The surface this nanobody covers is mostly helical, with charged side chains lying beside a hydrophobic patch. It belongs to a bacterial DUF2089 domain-containing protein, and the sequence shown may be only one domain.

Target: MDWFYELDEEDRNFIKQFVLSSGSLRELAKIYGISYPTVRLRLDRLIEKIKLRDKDAKNQFEVKMMQMVIDEKIDLETAKNIISLHREDKKND

Starting nanobody: DVQLQESGGGLVQAGGSLRLSCAASGSFSSFFYAGWWRQAPGKEREFVARIDLLEDTTLADSVKGRFTISIDSAENTLALQMNRLKPEDTAVYYCFAKGLNGYWGQGTQVTVSS

Co-folded model of the target and the binder:
Amino acid sequence: MDWFYELDEEDRNFIKQFVLSSGSLRELAKIYGISYPTVRLRLDRLIEKIKLRDKDAKNQFEVKMMQMVIDEKIDLETAKNIISLHREDKKND
Amino acid sequence: DVQLQESGGGLVQAGGSLRLSCAASGSFSSFFYAGWWRQAPGKEREFVARIDLLEDTTLADSVKGRFTISIDSAENTLALQMNRLKPEDTAVYYCFAKGLNGYWGQGTQVTVSS
Repeated sequence: MDWFYELDEEDRNFIKQFVLSSGSLRELAKIYGISYPTVRLRLDRLIEKIKLRDKDAKNQFEVKMMQMVIDEKIDLETAKNIISLHREDKKND
Repeated sequence: DVQLQESGGGLVQAGGSLRLSCAASGSFSSFFYAGWWRQAPGKEREFVARIDLLEDTTLADSVKGRFTISIDSAENTLALQMNRLKPEDTAVYYCFAKGLNGYWGQGTQVTVSS
């Protein structure tokens, strides 16, 4: 769950409080004394941060492995095997 | 853990201008609002200005028309432009950011001489 640990602490705490409020932005607005449109924008920006980080995390390992093949540090078959093992490790956690 | 650091304070003559800046270790987009409070010697800390994520601003009556608050998203800084400064504006100015928690800076001294 690499995207989660790449968020800052305020973002992670916001996810927690959002879940504890059963997804109610109206309840979060009341608890923190913040207008509903402000809480809504806060959530929307968090969603975009998660999308970016989740997409980047999926791609960066494989990009590094293929760069090593291009640099002739490893052969292609070895890179494919490592990528396969990495994908399986992320699935089974 | 969020850290806030103010800069831009100093000594200025009445009628002059100063621009305060506040840098954060985290993104200002992670807060509901951010702003400036000030504390003069022997007085309680008082509200000066705030700006929320919608860029809606609120200023204290004593500074309306003279101070402007803004966020520079590219630089990730909160700014307070202070014009037509008066000796009554002399105080330590504190940056504040409110997410689920509240965070204060250490303050920067502003002194306005007549």

On the target, the site includes acidic D8, E10 and D11, basic R42, R45 and K49, and hydrophobic F14, Y32, I34 and L41. Numbering runs sequentially along each chain, without an antibody scheme. All structures and binding outcomes here come from a structure prediction model, not from measurement. Each round alters the best design so far and is compared with it.

Round 1. What happens with a swap of L to G at position 54, in CDR2, where the leucine lies against target P37 and L41?

Prediction: Computed binding goes up, and G54 is carried forward. Glycine only grazes L41, and binder F32 loses touch with target Y32. Lost contacts do not explain a gain, but the loop may settle more easily without a bulky side chain.

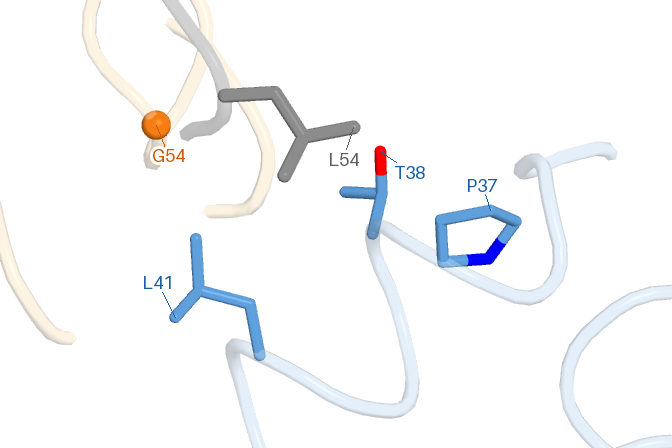
L to G at position 54 near target P37, T38 and L41, with the old side chain gray, the new one orange and target residues blue. Each close-up shows one of several predicted models, with close polar atoms joined by dashes; the text counts only contacts that most of the models share.

Round 2. Binder Y103, in CDR3, rests against target E10 and hydrogen-bonds to it. What does Y to V at position 103 do?

Prediction: Predicted binding is weaker, so tyrosine stays. Valine makes no lasting contact with the target, probably because it has neither the reach nor a hydroxyl for the glutamate. Binder L100 also leaves target F14.

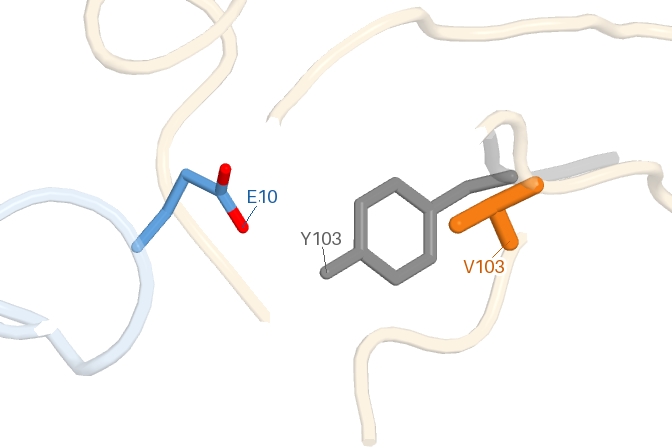
Y to V at position 103, beside target E10.

Round 3. In CDR1, the backbone of S27 hydrogen-bonds to target D8, while F32 sits among target F14, I34, T38, V39 and R42. How does the design fare with S to D at position 27 and F to D at position 32?

Prediction: It ranks far lower and is set aside. The model cannot place the nanobody reliably. A carboxylate in a largely hydrophobic patch could be costly, as could one near D8, and the two effects cannot be separated.

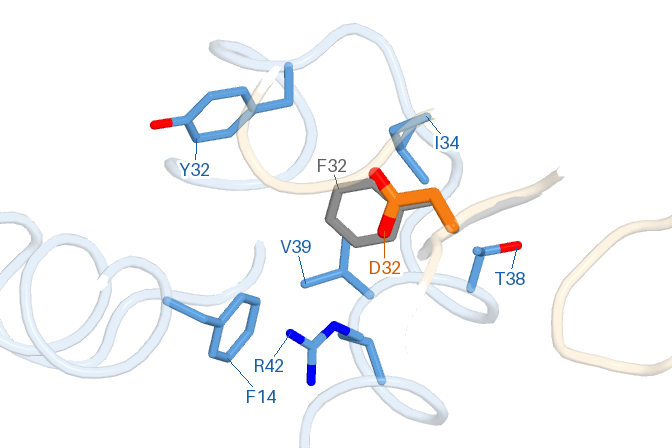
F to D at position 32, laid onto the earlier design's pose, with target F14, Y32, I34, T38, V39 and R42.

Round 4. Binder S30, in CDR1, hydrogen-bonds to target D8, D11 and K49, and through its backbone to R42. Y103 holds target E10. What follows from S to G at position 30 with Y to R at position 103?

Prediction: Predicted affinity decreases sharply, and both swaps are dropped. No dependable pose emerges. Arginine might seem a natural partner for E10, but the pair removes established contacts in both loops, and either swap could be responsible.

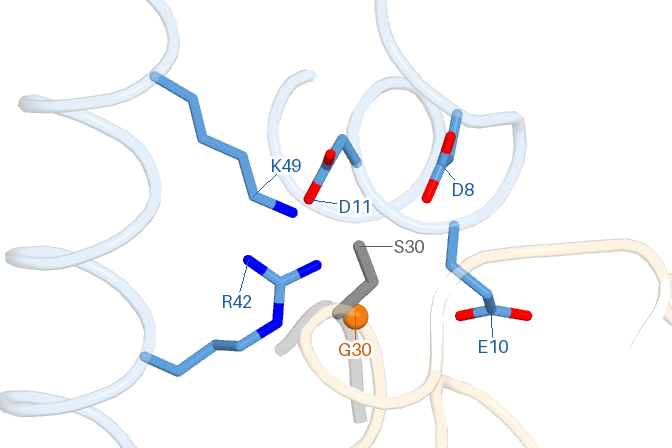
S to G at position 30, with target D8, E10, D11, R42 and K49.

Round 5. Binder A34, in CDR1, makes no consistent target contact, and L53, in CDR2, leans on target L41, R42 and R45. What comes of A to S at position 34 with L to V at position 53?

Prediction: Predicted binding is improved, and both swaps are kept. S34 stays out of contact, and V53 keeps the leucine's partners. Elsewhere, binder F32 regains target Y32 and binder K98 reaches target I34, while L100 leaves target F14. The loops may have shifted a little, though neither swap can be credited alone.

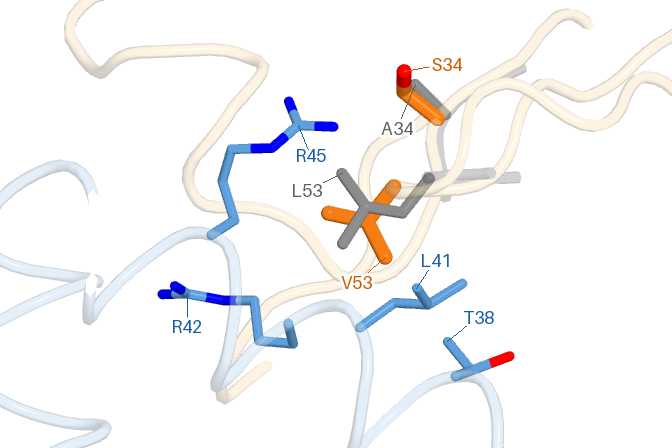
L to V at position 53 and A to S at position 34, with target T38, L41, R42 and R45.

Round 6. Binder F31, in CDR1, lies against target E10. What is the effect of F to V at position 31?

Prediction: Predicted binding is essentially unchanged, and phenylalanine stays. Valine just brushes target R42, and binder L100 recovers target F14. The ring's contact with E10 seems to contribute little.

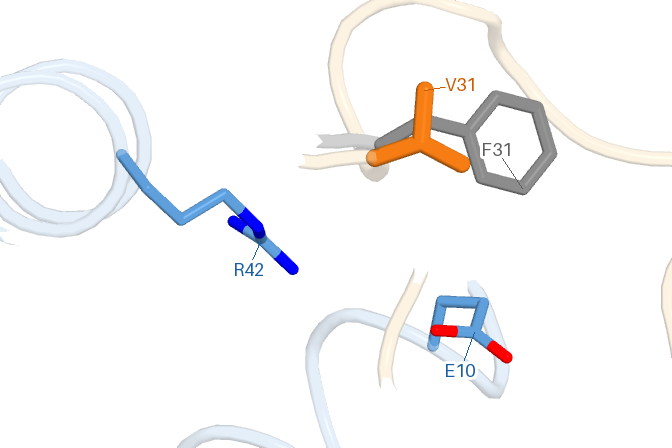
F to V at position 31, with target E10 and R42.

Round 7. Binder S29, in CDR1, hydrogen-bonds to target K49, and F32 touches target F14, Y32, I34, T38, V39 and R42. What about S to D at position 29 with F to V at position 32?

Prediction: Computed binding goes down, so neither is adopted. The aspartate makes only glancing contact with K49, despite their opposite charges. Valine keeps target Y32, I34 and R42 but misses F14, T38 and V39. A less completely filled patch and the lost hydrogen bond may both contribute.

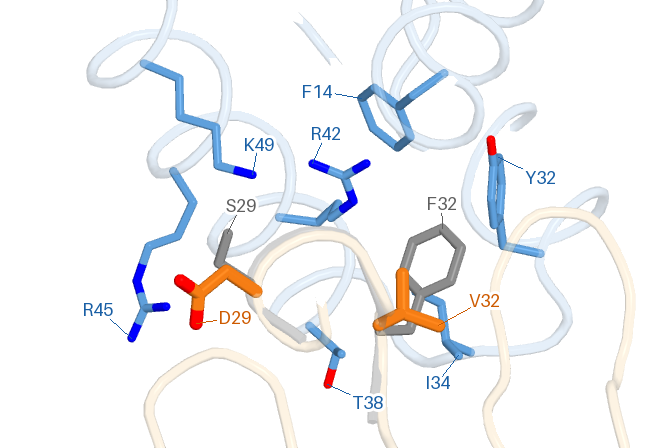
F to V at position 32 and S to D at position 29, with target F14, Y32, I34, T38, R42, R45 and K49.

Round 8. Binder F31 still rests against target E10. How does F to W at position 31 compare?

Prediction: The variant ranks lower and is discarded. Tryptophan touches E10 too, but binder S27 loses its backbone hydrogen bond to target D8. The larger ring gains no partner and may be harder for the loop to accommodate.

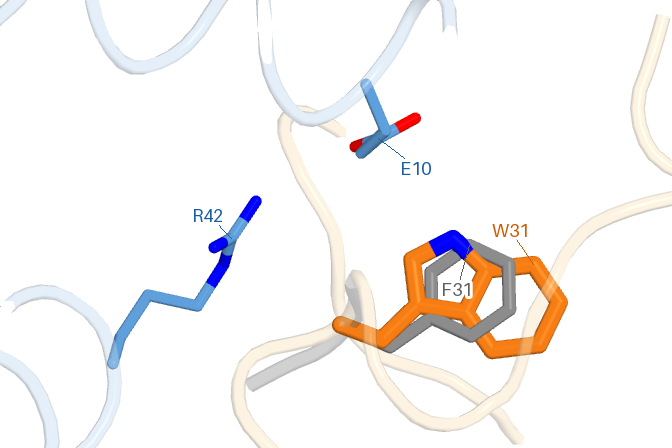
F to W at position 31, with target E10 and R42.

Round 9. Binder S30 bonds to target D8, D11, K49 and R42. What does S to T at position 30, which adds a methyl group, do?

Prediction: Predicted binding is much weaker, and serine stays. Threonine retains only the backbone bond to R42. Binder S27, F31 and K98 also lose their contacts with target D8, E10 and I34, respectively. Its hydroxyl apparently cannot take up the position that serine's occupies.

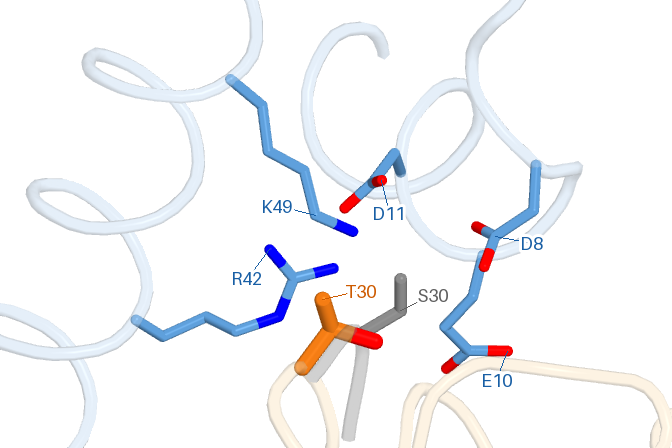
S to T at position 30, with target D8, E10, D11, R42 and K49.

Round 10. With binder S30 bonded into the target's charged cluster and F32 in its hydrophobic patch, what follows from S to D at position 30 and F to Q at position 32?

Prediction: Predicted affinity decreases steeply, and the pair is dropped. The model finds no convincing arrangement for the complex. Aspartate could be repelled by target D8 and D11, and glutamine is a polar substitute for an aromatic ring, but their shares are unknown.

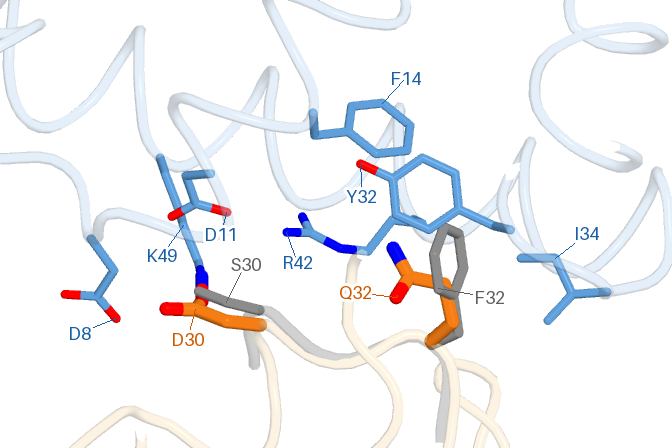
F to Q at position 32 and S to D at position 30, with target D8, D11, F14, Y32, I34, R42 and K49.

Round 11. Binder G54 scarcely reaches target L41. What happens with G to R at position 54?

Prediction: Predicted binding is reduced, so glycine remains. Arginine lies against L41, but neighbouring binder V53 loses target R42. Both leucine and arginine trail glycine here, suggesting that a long side chain costs more than its contact returns.

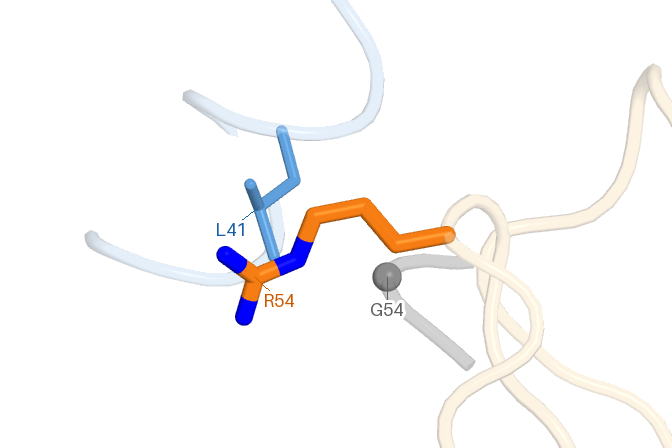
G to R at position 54, beside target L41.

Round 12. Binder L100, in CDR3, touches target Y32 and makes a backbone hydrogen bond to target E10. What does L to I at position 100 bring?

Prediction: Predicted affinity increases, and I100 is carried forward. Isoleucine keeps those contacts and adds target N13, F14 and Q17, while the backbone of binder N101 bonds to E10. Binder F32 gives up target T38 and V39, and K98 leaves target I34. Branching closer to the backbone may seat CDR3 better, though leucine reaches these same partners in the starting design.

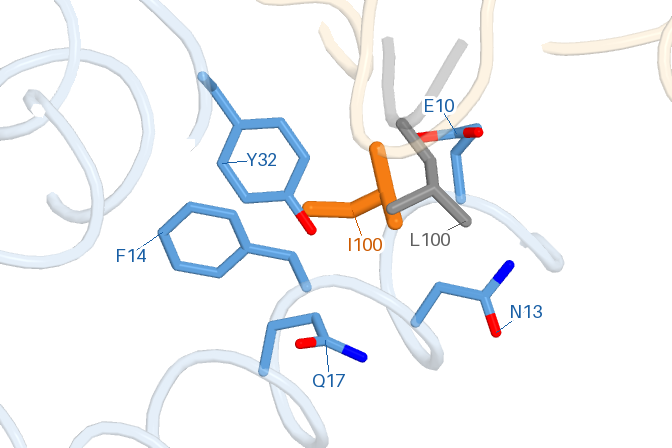
L to I at position 100, with target E10, N13, F14, Q17 and Y32.

Round 13. Binder S29 hydrogen-bonds to target K49, and S30 to target D8, D11, K49 and R42. How do S to W at position 29 and S to N at position 30 fare together?

Prediction: The design ranks far lower, and both serines stay. Tryptophan trades K49 for target R45 and E72, hydrogen-bonding to the latter. Asparagine keeps the serine's bonds except that to D11, and binder F31 leaves target E10. The added bulk may strain CDR1, but neither swap is tested alone.

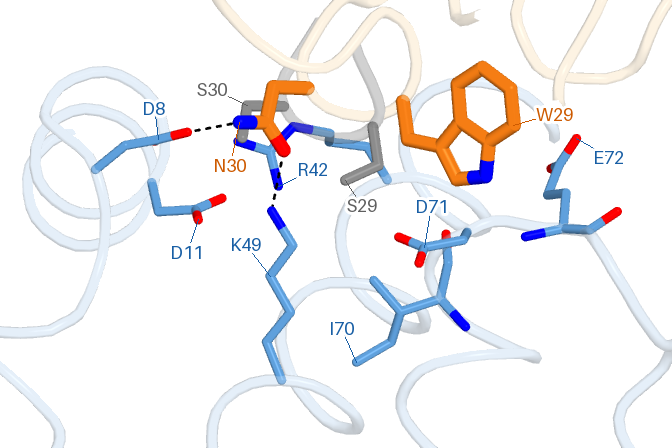
S to N at position 30 and S to W at position 29, with target D8, D11, R42, K49, I70, D71 and E72.

Round 14. Binder F31 lies against target E10 in the design that now carries I100. What does F to W at position 31 do in this setting?

Prediction: Computed binding goes down again, and phenylalanine is retained. Tryptophan still touches E10 and nothing else changes, so the contacts leave the drop unexplained.

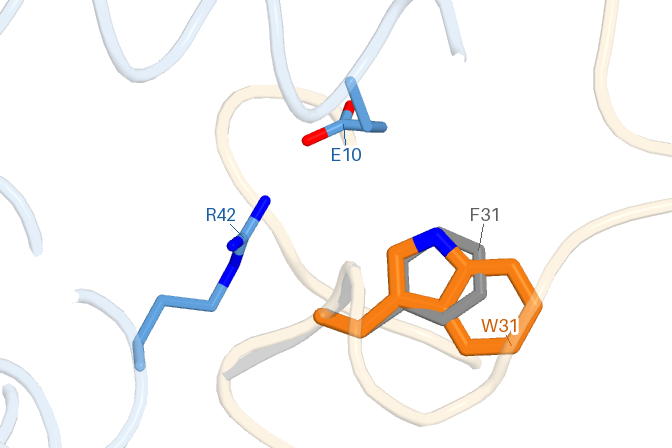
F to W at position 31, shown with target E10 and R42.

Round 15. Binder S30 bonds to target D8, D11, K49 and R42, while V53 touches target L41 and makes a backbone bond to R45. What comes of S to V at position 30 with V to L at position 53?

Prediction: Predicted binding is stronger, and both swaps are kept. V30 nestles against target D8 and E10, retaining only the backbone bond to R42, and L53 lies against target L41 and R42. Binder S29 loses target K49, and F31 loses E10.

Close packing may make up for the lost hydrogen bonds, which evidently are not essential. The contacts do not explain why similarly shaped threonine fares so differently, and with positions 53 and 100 also differing, valine cannot take sole credit.

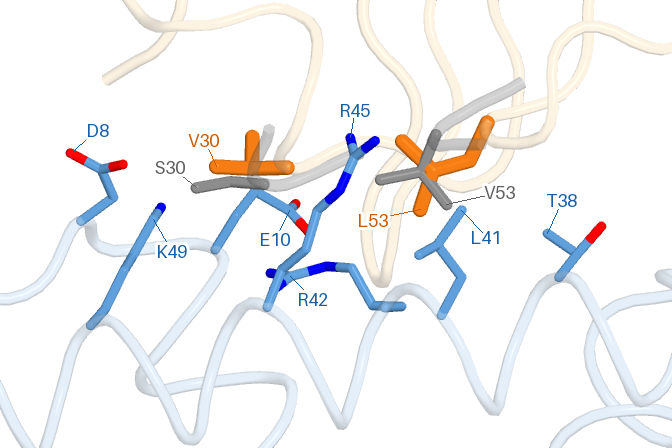
S to V at position 30 and V to L at position 53, with target D8, E10, T38, L41, R42, R45 and K49.

Round 16. Binder Y103 still lies against target E10 and hydrogen-bonds to it. What is the result of Y to N at position 103?

Prediction: Predicted binding is greatly reduced, so tyrosine stays. Asparagine has no stable hold on the target, and binder N101 loses its backbone bond to E10. Polarity alone seems insufficient: like valine, asparagine probably falls short of the glutamate.

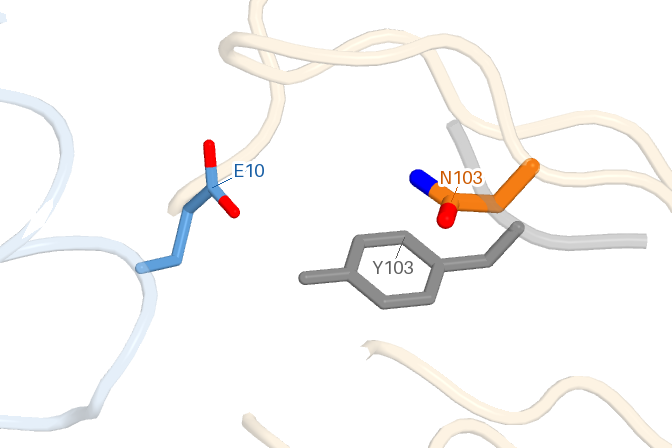
Y to N at position 103, beside target E10.

Round 17. Binder F32 touches target F14, Y32, I34 and R42, and Y103 holds target E10. What happens with F to S at position 32 and Y to Q at position 103?

Prediction: Computed binding goes down a long way, and the pair is dropped. The nanobody's placement becomes uncertain. Removing an aromatic ring from each loop probably takes away too much support, though the loss cannot be divided between them.

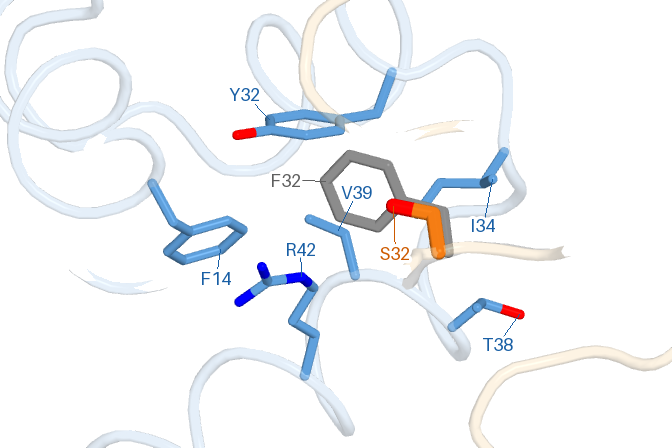
F to S at position 32, with target F14, Y32, I34, T38, V39 and R42.

The best design overall comes from round 15. It ranks far higher than the start, and its interface is predicted with confidence. It carries V30, S34, G54 and I100, with position 53 back at leucine.

Final nanobody: DVQLQESGGGLVQAGGSLRLSCAASGSFSVFFYSGWWRQAPGKEREFVARIDLGEDTTLADSVKGRFTISIDSAENTLALQMNRLKPEDTAVYYCFAKGINGYWGQGTQVTVSS

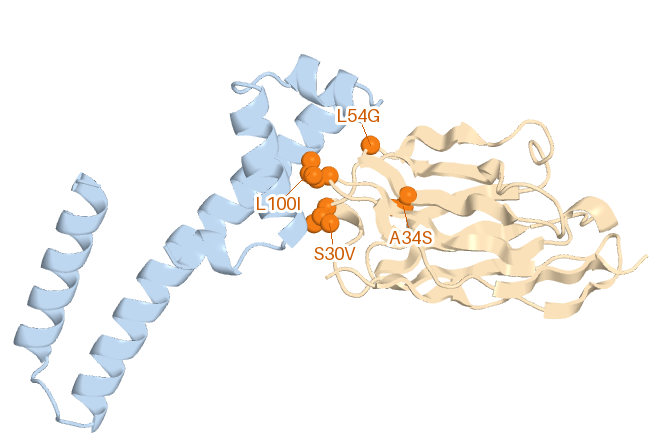
The final complex, with the target pale blue, the binder pale orange and side chains that differ from the start as orange spheres.

For this target, the predictions favor hydrophobic side chains combined with hydrogen bonds to its E10. In CDR3, they favor isoleucine at position 100, against target N13, F14, Q17 and Y32, and tyrosine at 103, which joins the backbones of I100 and N101 in holding E10. In CDR1, they favor phenylalanine at 32, against target F14, Y32, I34 and R42, with binder Y33 also touching I34. Every variant replacing F32 ranks lower, though each carries a second swap. In CDR2, leucine or valine at 53 covers target L41, and glycine is preferred at 54.

Position 30 is sensitive: the predictions support serine, or valine in the company of L53 and I100, but not threonine. They also argue against tryptophan at 31, long side chains at 54, short ones at 103 and, more tentatively, small or polar residues at 32 and added aspartates in CDR1.